How can a small protein hold a surface where greasy patches sit directly beside strong charges? The target here is a DUF1804 family protein from Gammaproteobacteria. Its strands offer the apolar side chains Ile121, Val131, Ile133 and Ile135, but Asp123, Asp125, Arg129 and Arg136 lie among them. A neighboring helix adds Trp139, Ile140, Lys142 and Arg143, and a loop contributes Lys82, Arg83 and Pro84. A binder has to cover the apolar parts while giving the charges suitable partners.

Every structure and outcome below is computed by a structure prediction model, and none has been tested at the bench.

Target sequence: MPNQNVNTKARQIIEKVRSDYGYTFEEMAEMCGVATGSIQRWYSTSKAKSDKILPLEELVENNRLPADKIADNLIEIYWHIKRPYTLSNIDLRDMSGRERLSQSVIEDIEEFLFEKGFALISDQDDEGRYVYIIIRKKWITKRTRPADRRTLKEYYCKKVEDEFEEAEGW

The binder is a minibinder of 80 residues. Its first helix lies along the site, and its fourth strand touches one edge.

Starting binder sequence: MRRYSERFARLFVLLAEAYLLEEYEDAVADIRVLSAEAKGNVLVVELDLRLTDGSRKRYRFVIRIVGDLTVSVDYEELPQ

The two are predicted to dock like this:
């Protein structure tokens, strides 16, 4: 097709690469063999030469899973083994089909899991490496009994009182 | 590189409790942490499980971090 010289979806492609992979504009520029300023212009205009943006377009078209499908797969595993389980950051990245996993994607996975009755809970070591646990939300709710809700209500009321005292200029 | 079970202790206690909650489900009345002792890459957790029928069970979990943050869980019911 002789008139396919310009990709008019450049902003959309750049946004998806950023959200799905966490690459900076500088990193995208390196992948495309262009200056970072070119990525900025592509983002602002949504227009790029098709052959120059192709590396980013191929990342978008790779066989990678969106966050909701990753969440579905995590839930499927849960029901196969029928107990809580753990994942490293590497495990989660590999399940996504990505070379790099952005914090935005992790937060989306957590949100989809939560909507479907599961929790993604994590902590990190001193070097910033994560361990994730998949558990049913039902078990978190069971640990927060009616007494826990009463305690939270009392804390909320105290917080309001503290804010009122601060507003009075003390 | 350090993999302290102390840093993950709260997470691993939650994991141990979740194991019992999944196994016993609505039969669980309460779970209490009797001890949680970390040594190197190992956390040993003892839990007291109280069931809705009034019975009590005691469990020991041994939770290890191995290799590249792989977590291994072994557990057993303790004799009364």
């Amino acid at each position: 097709m002789p008139n396919q010289n310009v990709n008019t979806k450049a902003r959309q492609i750049i946004e998806k690469v950023r959200s799905d992979y966490g690459y900076t504009f500088e990193e995208m520029a390196e992948m495309c063999g262009v200056a970072t300023g070119s990525i900025q212009r592509w983002y602002s205009t949504s227009k790029a030469k098709s052959d120059k943006i192709l590396p980013l377009e191929e990342l978008v078209e790779n066989n990678r899973l969106p966050a909701d499908k990753i969440a579905d797969n995590l839930i499927e595993i849960y029901w196969h083994i029928k107990r809580p389980y753990t994942l490293s950051n590497i495990d989660l990245r590999d399940m996504s089909g990505r070379e790099r996993l952005s914090q935005s994607v992790i937060e989306d996975i957590e949100e989809f899991l939560f909507e479907k009755g599961f929790a993604l809970i994590s902590d990190q070591d001193d070097e910033g490496r994560y361990v994730y646990i998949i558990i049913r939300k039902k078990w978190i709710t069971k640990r927060t009994r009616p007494a826990d809700r009463r305690t939270l209500k009392e804390y909320y009321c105290k917080k309001v009182e503290d804010e009122f005292e601060e507003a009075e200029g003390w | 590189m350090r993999r302290y079970s102390e840093r993950f202790a709260r997470l691993f206690v939650l994991l141990a409790e979740a194991y019992l909650l999944e196994e016993y489900e609505d039969a669980v009345a309460d779970i209490r942490v009797l001890s949680a002792e970390a040594k190197g890459n190992v956390l040993v957790v003892e839990l007291d499980l109280r069931l809705t029928d009034g019975s009590r069970k005691r469990y020991r979990f041994v939770i290890r971090i191995v290799g590249d943050l792989t977590v291994s869980v072994d557990y057993e019911e303790l004799p009364q």

This starting design is the first current lead. Each candidate is compared with the lead of the moment, and its substitutions are kept only if it becomes the new lead.

### Candidate 1: R7H, L14V, A18F

This candidate combines R7H, L14V and A18F, all on helix 1, and is a much poorer predicted binder. The lead stays as it is. In the lead, Arg7 pairs with the target's Asp126, Leu14 packs on Ile121 and Ile135, and Ala18 rests on Pro84. The prediction settles on no clear arrangement for the variant, so its new contacts cannot be read. Phe18 may be too bulky beside Pro84, but the three effects cannot be separated.

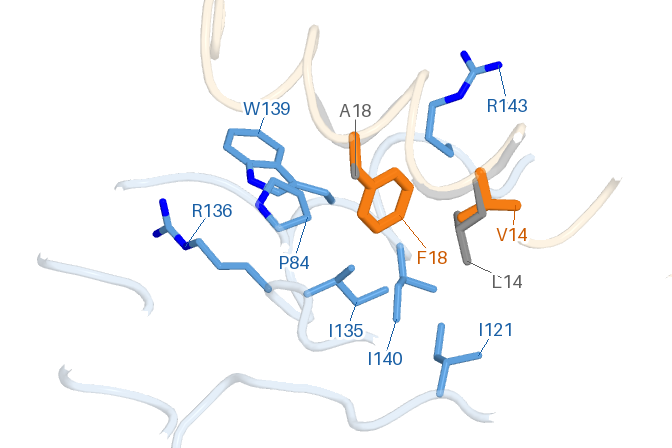
Close-up of A18F and L14V near the target's Pro84, Ile121, Ile135 and Trp139, with the old side chains gray, the new ones orange and the target's residues blue. Dashes in these pictures mark polar contacts in a single prediction; a bond that most other predictions lack is treated as absent in the text.

### Candidate 2: F8L

With F8L alone, predicted binding is far weaker, and Phe8 stays in the lead. Phe8, on helix 1, packs against the target's Asp123, Gln124, Asp125 and Val131. Leucine is also hydrophobic, but it is smaller and has no aromatic ring. The likely inference is that this spot needs the ring's broad apolar face.

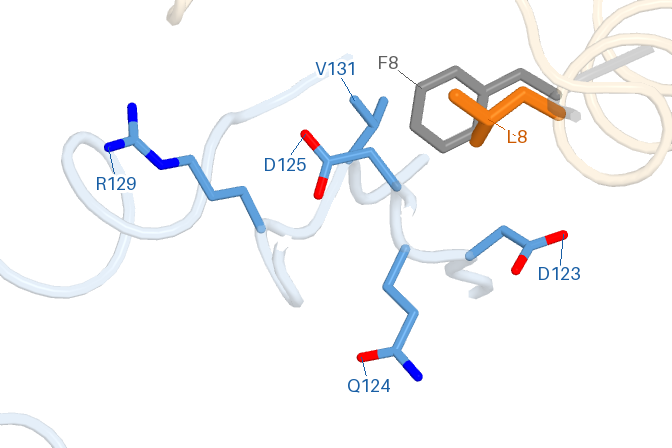
Close-up of F8L, laid onto the earlier pose, with the target's Asp123, Gln124, Asp125, Arg129 and Val131.

### Candidate 3: M1W, E17W, V28Q

M1W, E17W and V28Q together are strongly disfavored by the calculation, so none is carried forward. Met1 has no steady contact with the target. Glu17 forms a salt bridge with Arg143, while Val28 packs on Lys142 and hydrogen-bonds to it through its own backbone. Tryptophan at position 17 carries no negative charge to answer Arg143, which may contribute to the loss, though the other two changes could matter as well.

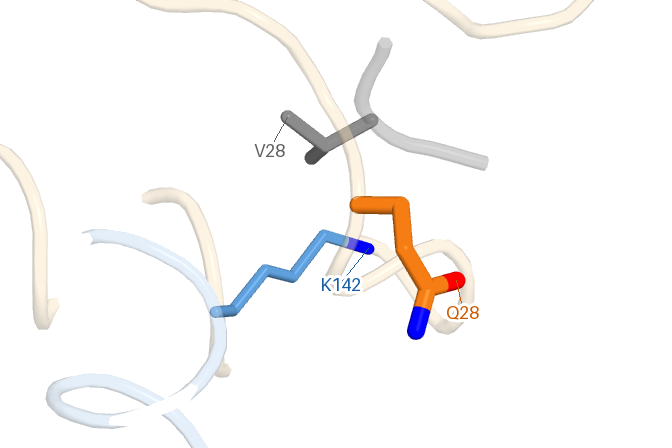
Close-up of V28Q, laid onto the earlier pose, beside the target's Lys142.

### Candidate 4: M1F, L15I, L69T

The set M1F, L15I and L69T is expected to hurt binding badly, and the lead is unchanged. Leu15 on helix 1 packs on the target's Pro84 and Thr86, and Leu69 on strand 4 packs on Arg129 and Val131. Threonine is smaller and more polar than leucine, so it probably covers Val131 less well. L15I keeps the hydrophobic character but changes the shape, and its share of the loss is unknown.

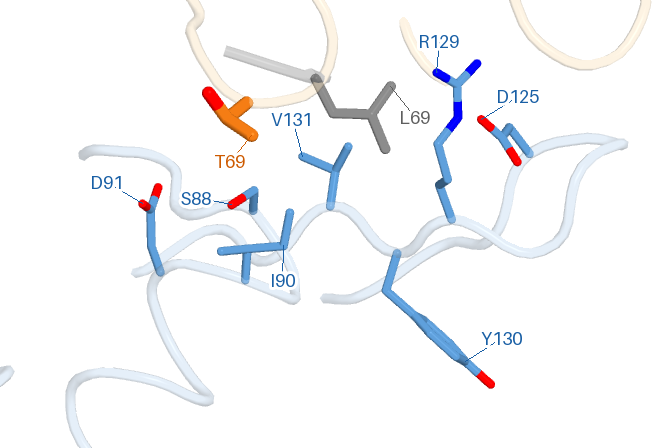
Close-up of L69T near the target's Ser88, Asp125, Arg129 and Val131.

### Candidate 5: A18K, I31K

Here A18K joins I31K, and the pair is expected to be a far weaker binder. Both original residues remain. Ala18 makes a small apolar contact with Pro84, and Ile31 hydrogen-bonds to Arg143 through its backbone. A long, charged lysine is a plausible misfit against the proline, but the contacts do not show which substitution does the damage.

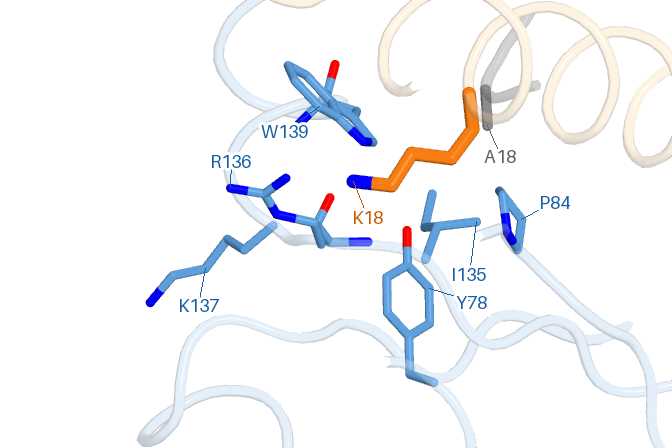
Close-up of A18K, laid onto the earlier pose, near the target's Pro84, Ile135, Arg136 and Trp139.

### Candidate 6: R7V, Y19E, E22Q

R7V, Y19E and E22Q make a much poorer predicted binder, and all three are dropped. In the lead, Arg7 pairs with Asp126, Tyr19 packs on Arg83 and Pro84 and hydrogen-bonds to Arg83, and Glu22 bonds to Tyr78 and Trp139 while forming a salt bridge with Arg136. Glutamine can still hydrogen-bond, but it lacks the charge for that salt bridge. This is one likely cost among several.

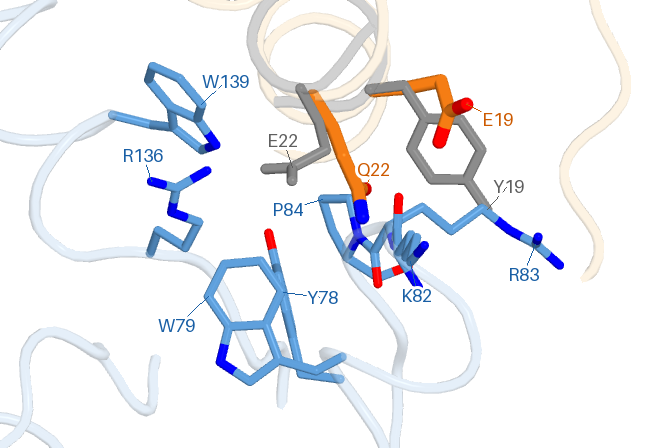
Close-up of E22Q and Y19E, laid onto the earlier pose, with the target's Tyr78, Arg83, Pro84, Arg136 and Trp139.

### Candidate 7: L15V, E17Q, L69M

Predicted binding is weaker with L15V, E17Q and L69M, though the drop is less severe than in the candidates above. The lead stands. Leu15 loses bulk where it meets Pro84 and Thr86, and Gln17 gives up the negative charge that pairs with Arg143. Met69 remains hydrophobic beside Arg129 and Val131. The missing charge at position 17 is a reasonable suspect, but not an isolated one.

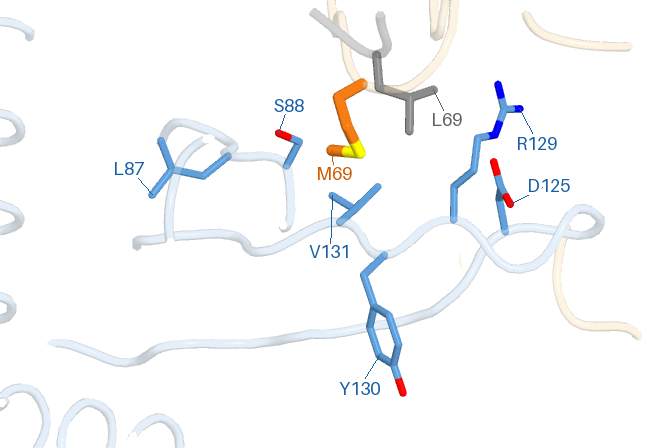
Close-up of L69M near the target's Ser88, Asp125, Arg129 and Val131.

### Candidate 8: Y19F, V28A

Y19F and V28A leave predicted binding essentially level, and the lead keeps Tyr19 and Val28. Phe19 still packs on Arg83 and Pro84 but loses the hydrogen bond to Arg83. Ala28 keeps its backbone hydrogen bond to Lys142 and loses only the side-chain packing. Elsewhere, Ala18 gains contact with Ile135, while Arg7 loses some of its contacts with Gln124 and Asp125. The retained aromatic ring and backbone bond may be enough to hold binding level.

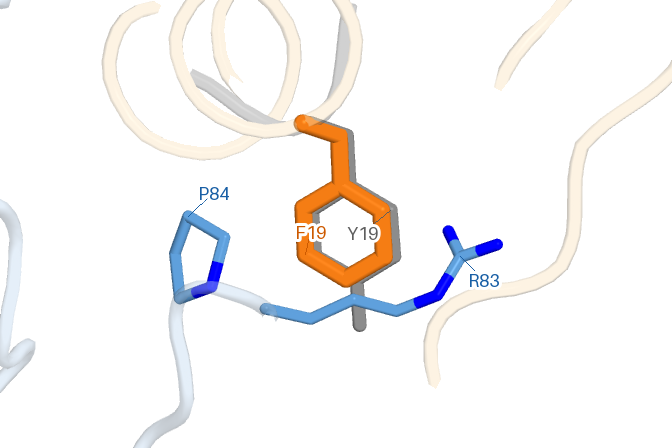
Close-up of Y19F against the target's Arg83 and Pro84.

### Candidate 9: A18V

A18V, tested alone, is strongly disfavored by the calculation, so Ala18 stays. Valine adds only a little apolar bulk where alanine sits on Pro84. Since the chemistry barely changes, size is the likelier problem, and the helix may lie too close to the target here to take a larger side chain.

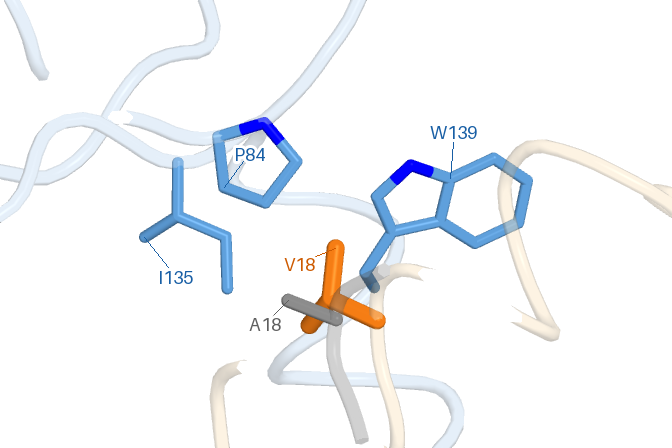
Close-up of A18V near the target's Pro84, Ile135 and Trp139.

### Candidate 10: D26S

The single substitution D26S is expected to hurt binding greatly, and Asp26 is retained. This loop residue has only a glancing contact with Lys142. Serine removes a negative charge near that positive lysine, which could cost some attraction. Even so, so light a contact does not fully explain so large a loss.

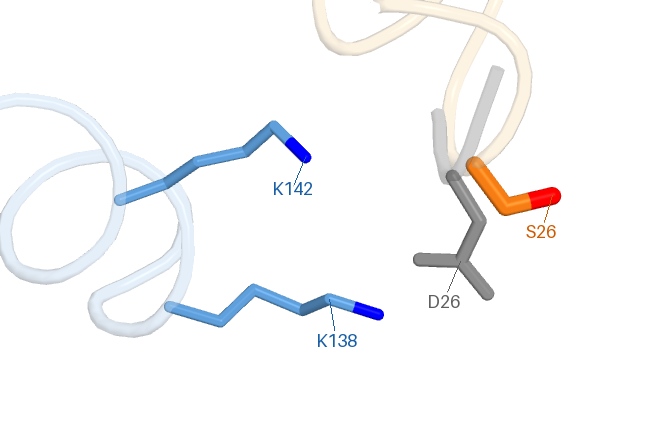
Close-up of D26S near the target's Lys138 and Lys142.

### Candidate 11: F8H, L14K, L69G

F8H, L14K and L69G together give far weaker predicted binding, and the lead is untouched. All three original residues make apolar contacts: Phe8 with Val131 and its neighbors, Leu14 with Ile121 and Ile135, and Leu69 with Val131. Histidine is more polar, lysine is charged, and glycine has no side chain to pack. Loss of hydrophobic cover is the natural inference for the set as a whole.

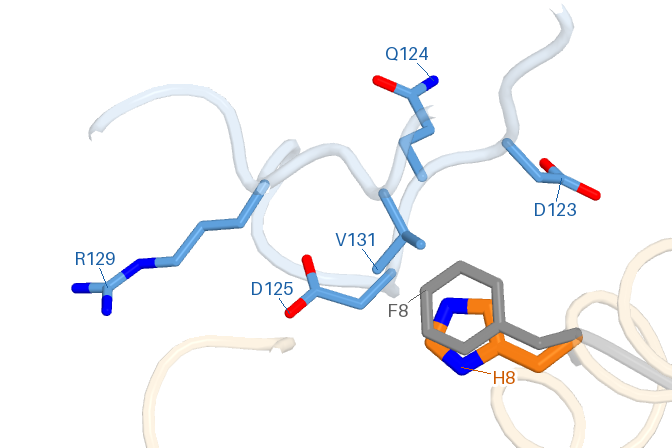
Close-up of F8H, laid onto the earlier pose, with the target's Asp123, Gln124, Asp125, Arg129 and Val131.

### Candidate 12: F8R, L11F, L69V

The combination of F8R, L11F and L69V is a much poorer predicted binder, and none of it is kept. Leu11 packs among the target's Ile121, Ser122, Val131 and Ile133, between the contacts of Phe8 and Leu14. Arg8 could attract the nearby aspartates, yet it gives up the ring that covers Val131, which may cost more. Phe11 and Val69 stay hydrophobic but change size, and their effects remain unresolved.

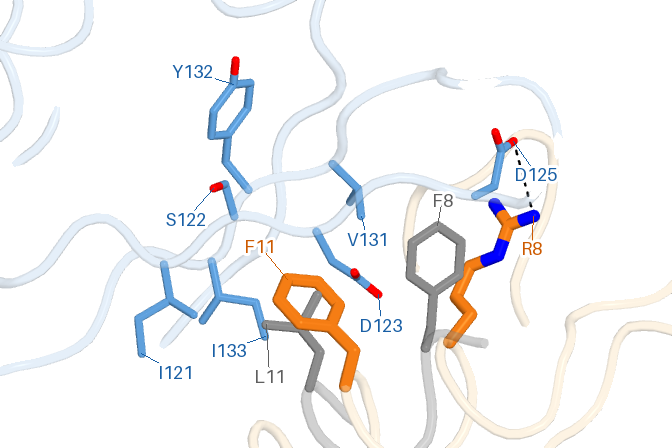
Close-up of L11F and F8R near the target's Ile121, Asp123, Asp125, Val131 and Ile133.

### Candidate 13: L21K, V71N

L21K with V71N is expected to be a far weaker binder, so Leu21 and Val71 remain. Leu21 packs on Trp139, Lys142 and Arg143, while Val71 on strand 4 packs on Thr86. Lysine brings a positive charge to a patch that already holds two, so repulsion is a likely contributor. The part played by V71N cannot be separated.

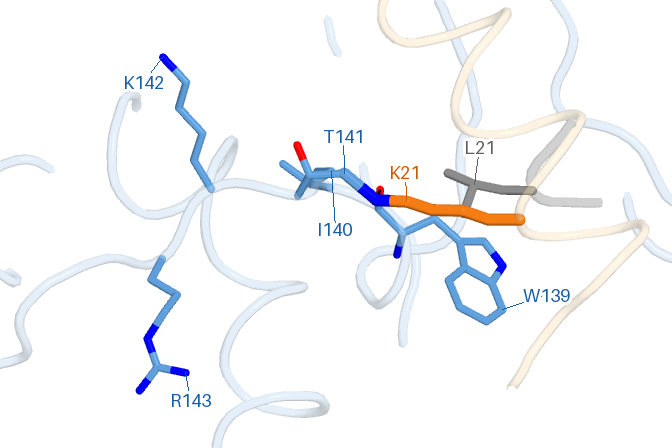
Close-up of L21K near the target's Trp139, Lys142 and Arg143.

### Candidate 14: L11R

L11R, on its own, is heavily disfavored by the calculation, and Leu11 stays. The leucine sits against Ile121, Val131 and Ile133, the apolar heart of the site. A charged arginine probably pays a high price for leaving water in such surroundings.

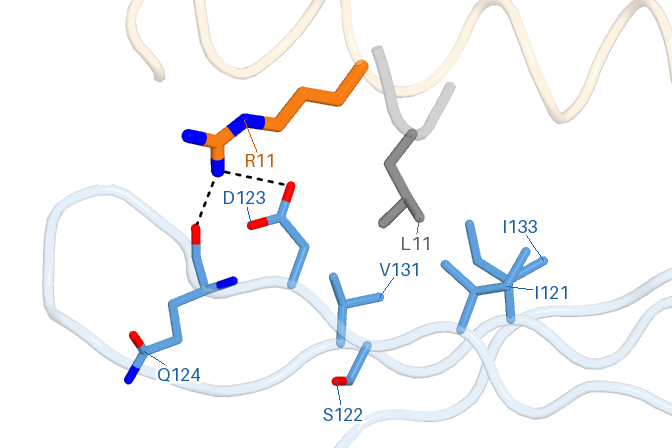
Close-up of L11R among the target's Ile121, Ser122, Gln124, Val131 and Ile133.

### Candidate 15: R7W, Y19R

Pairing R7W with Y19R weakens predicted binding severely, and the lead does not change. Arg7 hydrogen-bonds through its side chain to the backbone of Gln124 and forms a salt bridge with Asp126. Tryptophan cannot supply that positive charge, a plausible part of the loss. Y19R also removes an aromatic ring from Arg83 and Pro84, so the blame may be shared.

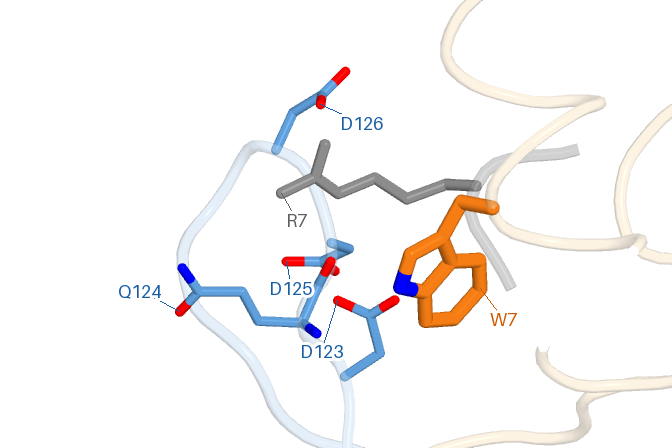
Close-up of R7W, laid onto the earlier pose, with the target's Asp123, Gln124, Asp125 and Asp126.

### Candidate 16: T70R

T70R, on strand 4, is a better predicted binder and becomes the current lead, so Arg70 is carried forward. Neither the old threonine nor the new arginine has a steady contact with the target. The pose shifts: Ala18 now also packs on Ile135, while Val28 no longer packs on Lys142. These small exchanges do not clearly explain the gain.

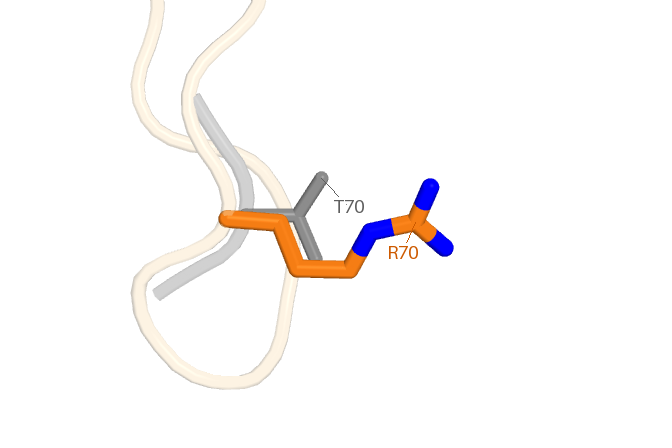
Close-up of T70R, with the old binder laid onto the new pose and no target residue close enough to be drawn.

### Candidate 17: A18G, L21Y

A18G and L21Y, added to Arg70, give stronger predicted binding, and both join the lead. Gly18 now only grazes Pro84 and Ile135, whereas Tyr21 keeps the packing on Trp139 and Lys142. The pose moves again, and Leu14 gains contact with Arg143. An aromatic ring plausibly suits Trp139, and glycine takes up the least room beside Pro84, but the pair was tested only together.

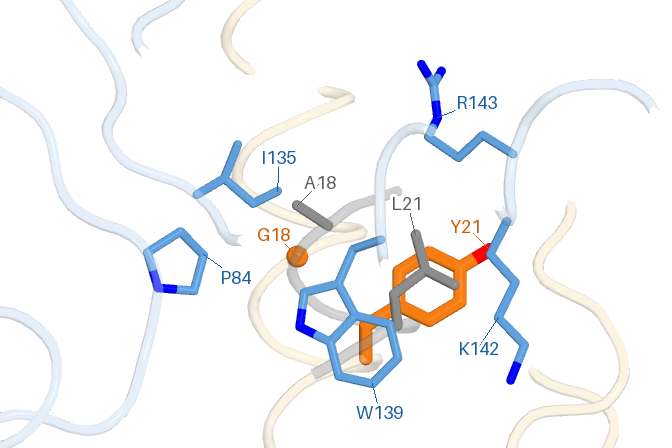
Close-up of L21Y and A18G with the target's Pro84, Ile135, Trp139, Lys142 and Arg143.

### Candidate 18: R2V, Y4I, V13T

R2V, Y4I and V13T are favored by the calculation as a set, and all three enter the lead. The direct contacts alone would not suggest this. Ile4 loses Tyr4's packing on Asp125 and its hydrogen bond to Arg129, Val2 only brushes those two residues, and position 13 has no steady contact before or after. As the pose shifts, Leu14 gains packing on Ile140 and Tyr19 loses Pro84. The added apolar contact may help, but the gain cannot be assigned to any one substitution.

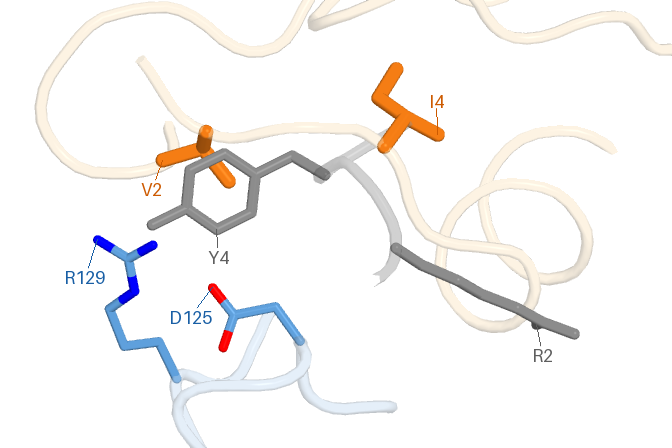
Close-up of R2V and Y4I near the target's Asp125 and Arg129, with the old binder laid onto the new pose.

### The resulting design

The last lead is the best design overall, and it is a far better predicted binder than the starting one. It carries R2V, Y4I, V13T, A18G, L21Y and T70R.

Final binder sequence: MVRISERFARLFTLLAEGYLYEEYEDAVADIRVLSAEAKGNVLVVELDLRLTDGSRKRYRFVIRIVGDLRVSVDYEELPQ

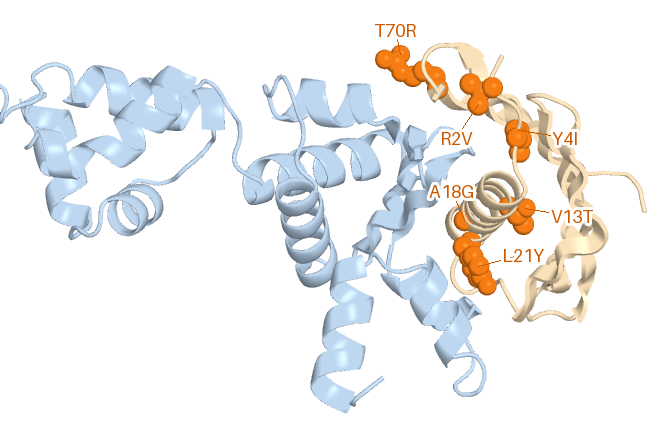
The whole final complex, with the target pale blue, the binder pale orange and the side chains that differ from the start shown as orange spheres.

### What this target wants from a binder

The predictions favor a helix with an apolar face and charges at chosen points. Phe8, Leu11, Leu14 and Leu15 cover the stretch from Val131 through Ile121 and Ile133 to Ile135 and Pro84. The clearest evidence is at positions 8 and 11, where F8L and L11R each fail in the calculation on their own. Position 8 favors a large, hydrophobic aromatic, and position 11 an apolar side chain. Leucine is the safe choice at 14 and 15, though the alternatives there were tried only in combinations.

Around this core, acidic side chains suit the target's basic residues: Glu17 faces Arg143, and Glu22 meets Arg136 while also bonding to Tyr78 and Trp139. Asp26 is worth keeping, although its contact explains little. An aromatic ring looks suitable at position 19, beside Arg83, and at position 21, against Trp139 and Lys142. Position 18 should stay very small, since valine alone is disfavored and glycine appears in an improved design. On strand 4, Leu69 and Val71 add apolar contacts at the edge, with less certain individual importance.

The main things to avoid are charge within the apolar core, added positive charge near Lys142 and Arg143, and bulk beside Pro84. Arg70 is a reminder that a residue without steady target contact can still matter to the prediction. Whether any of these designs truly binds remains an open question.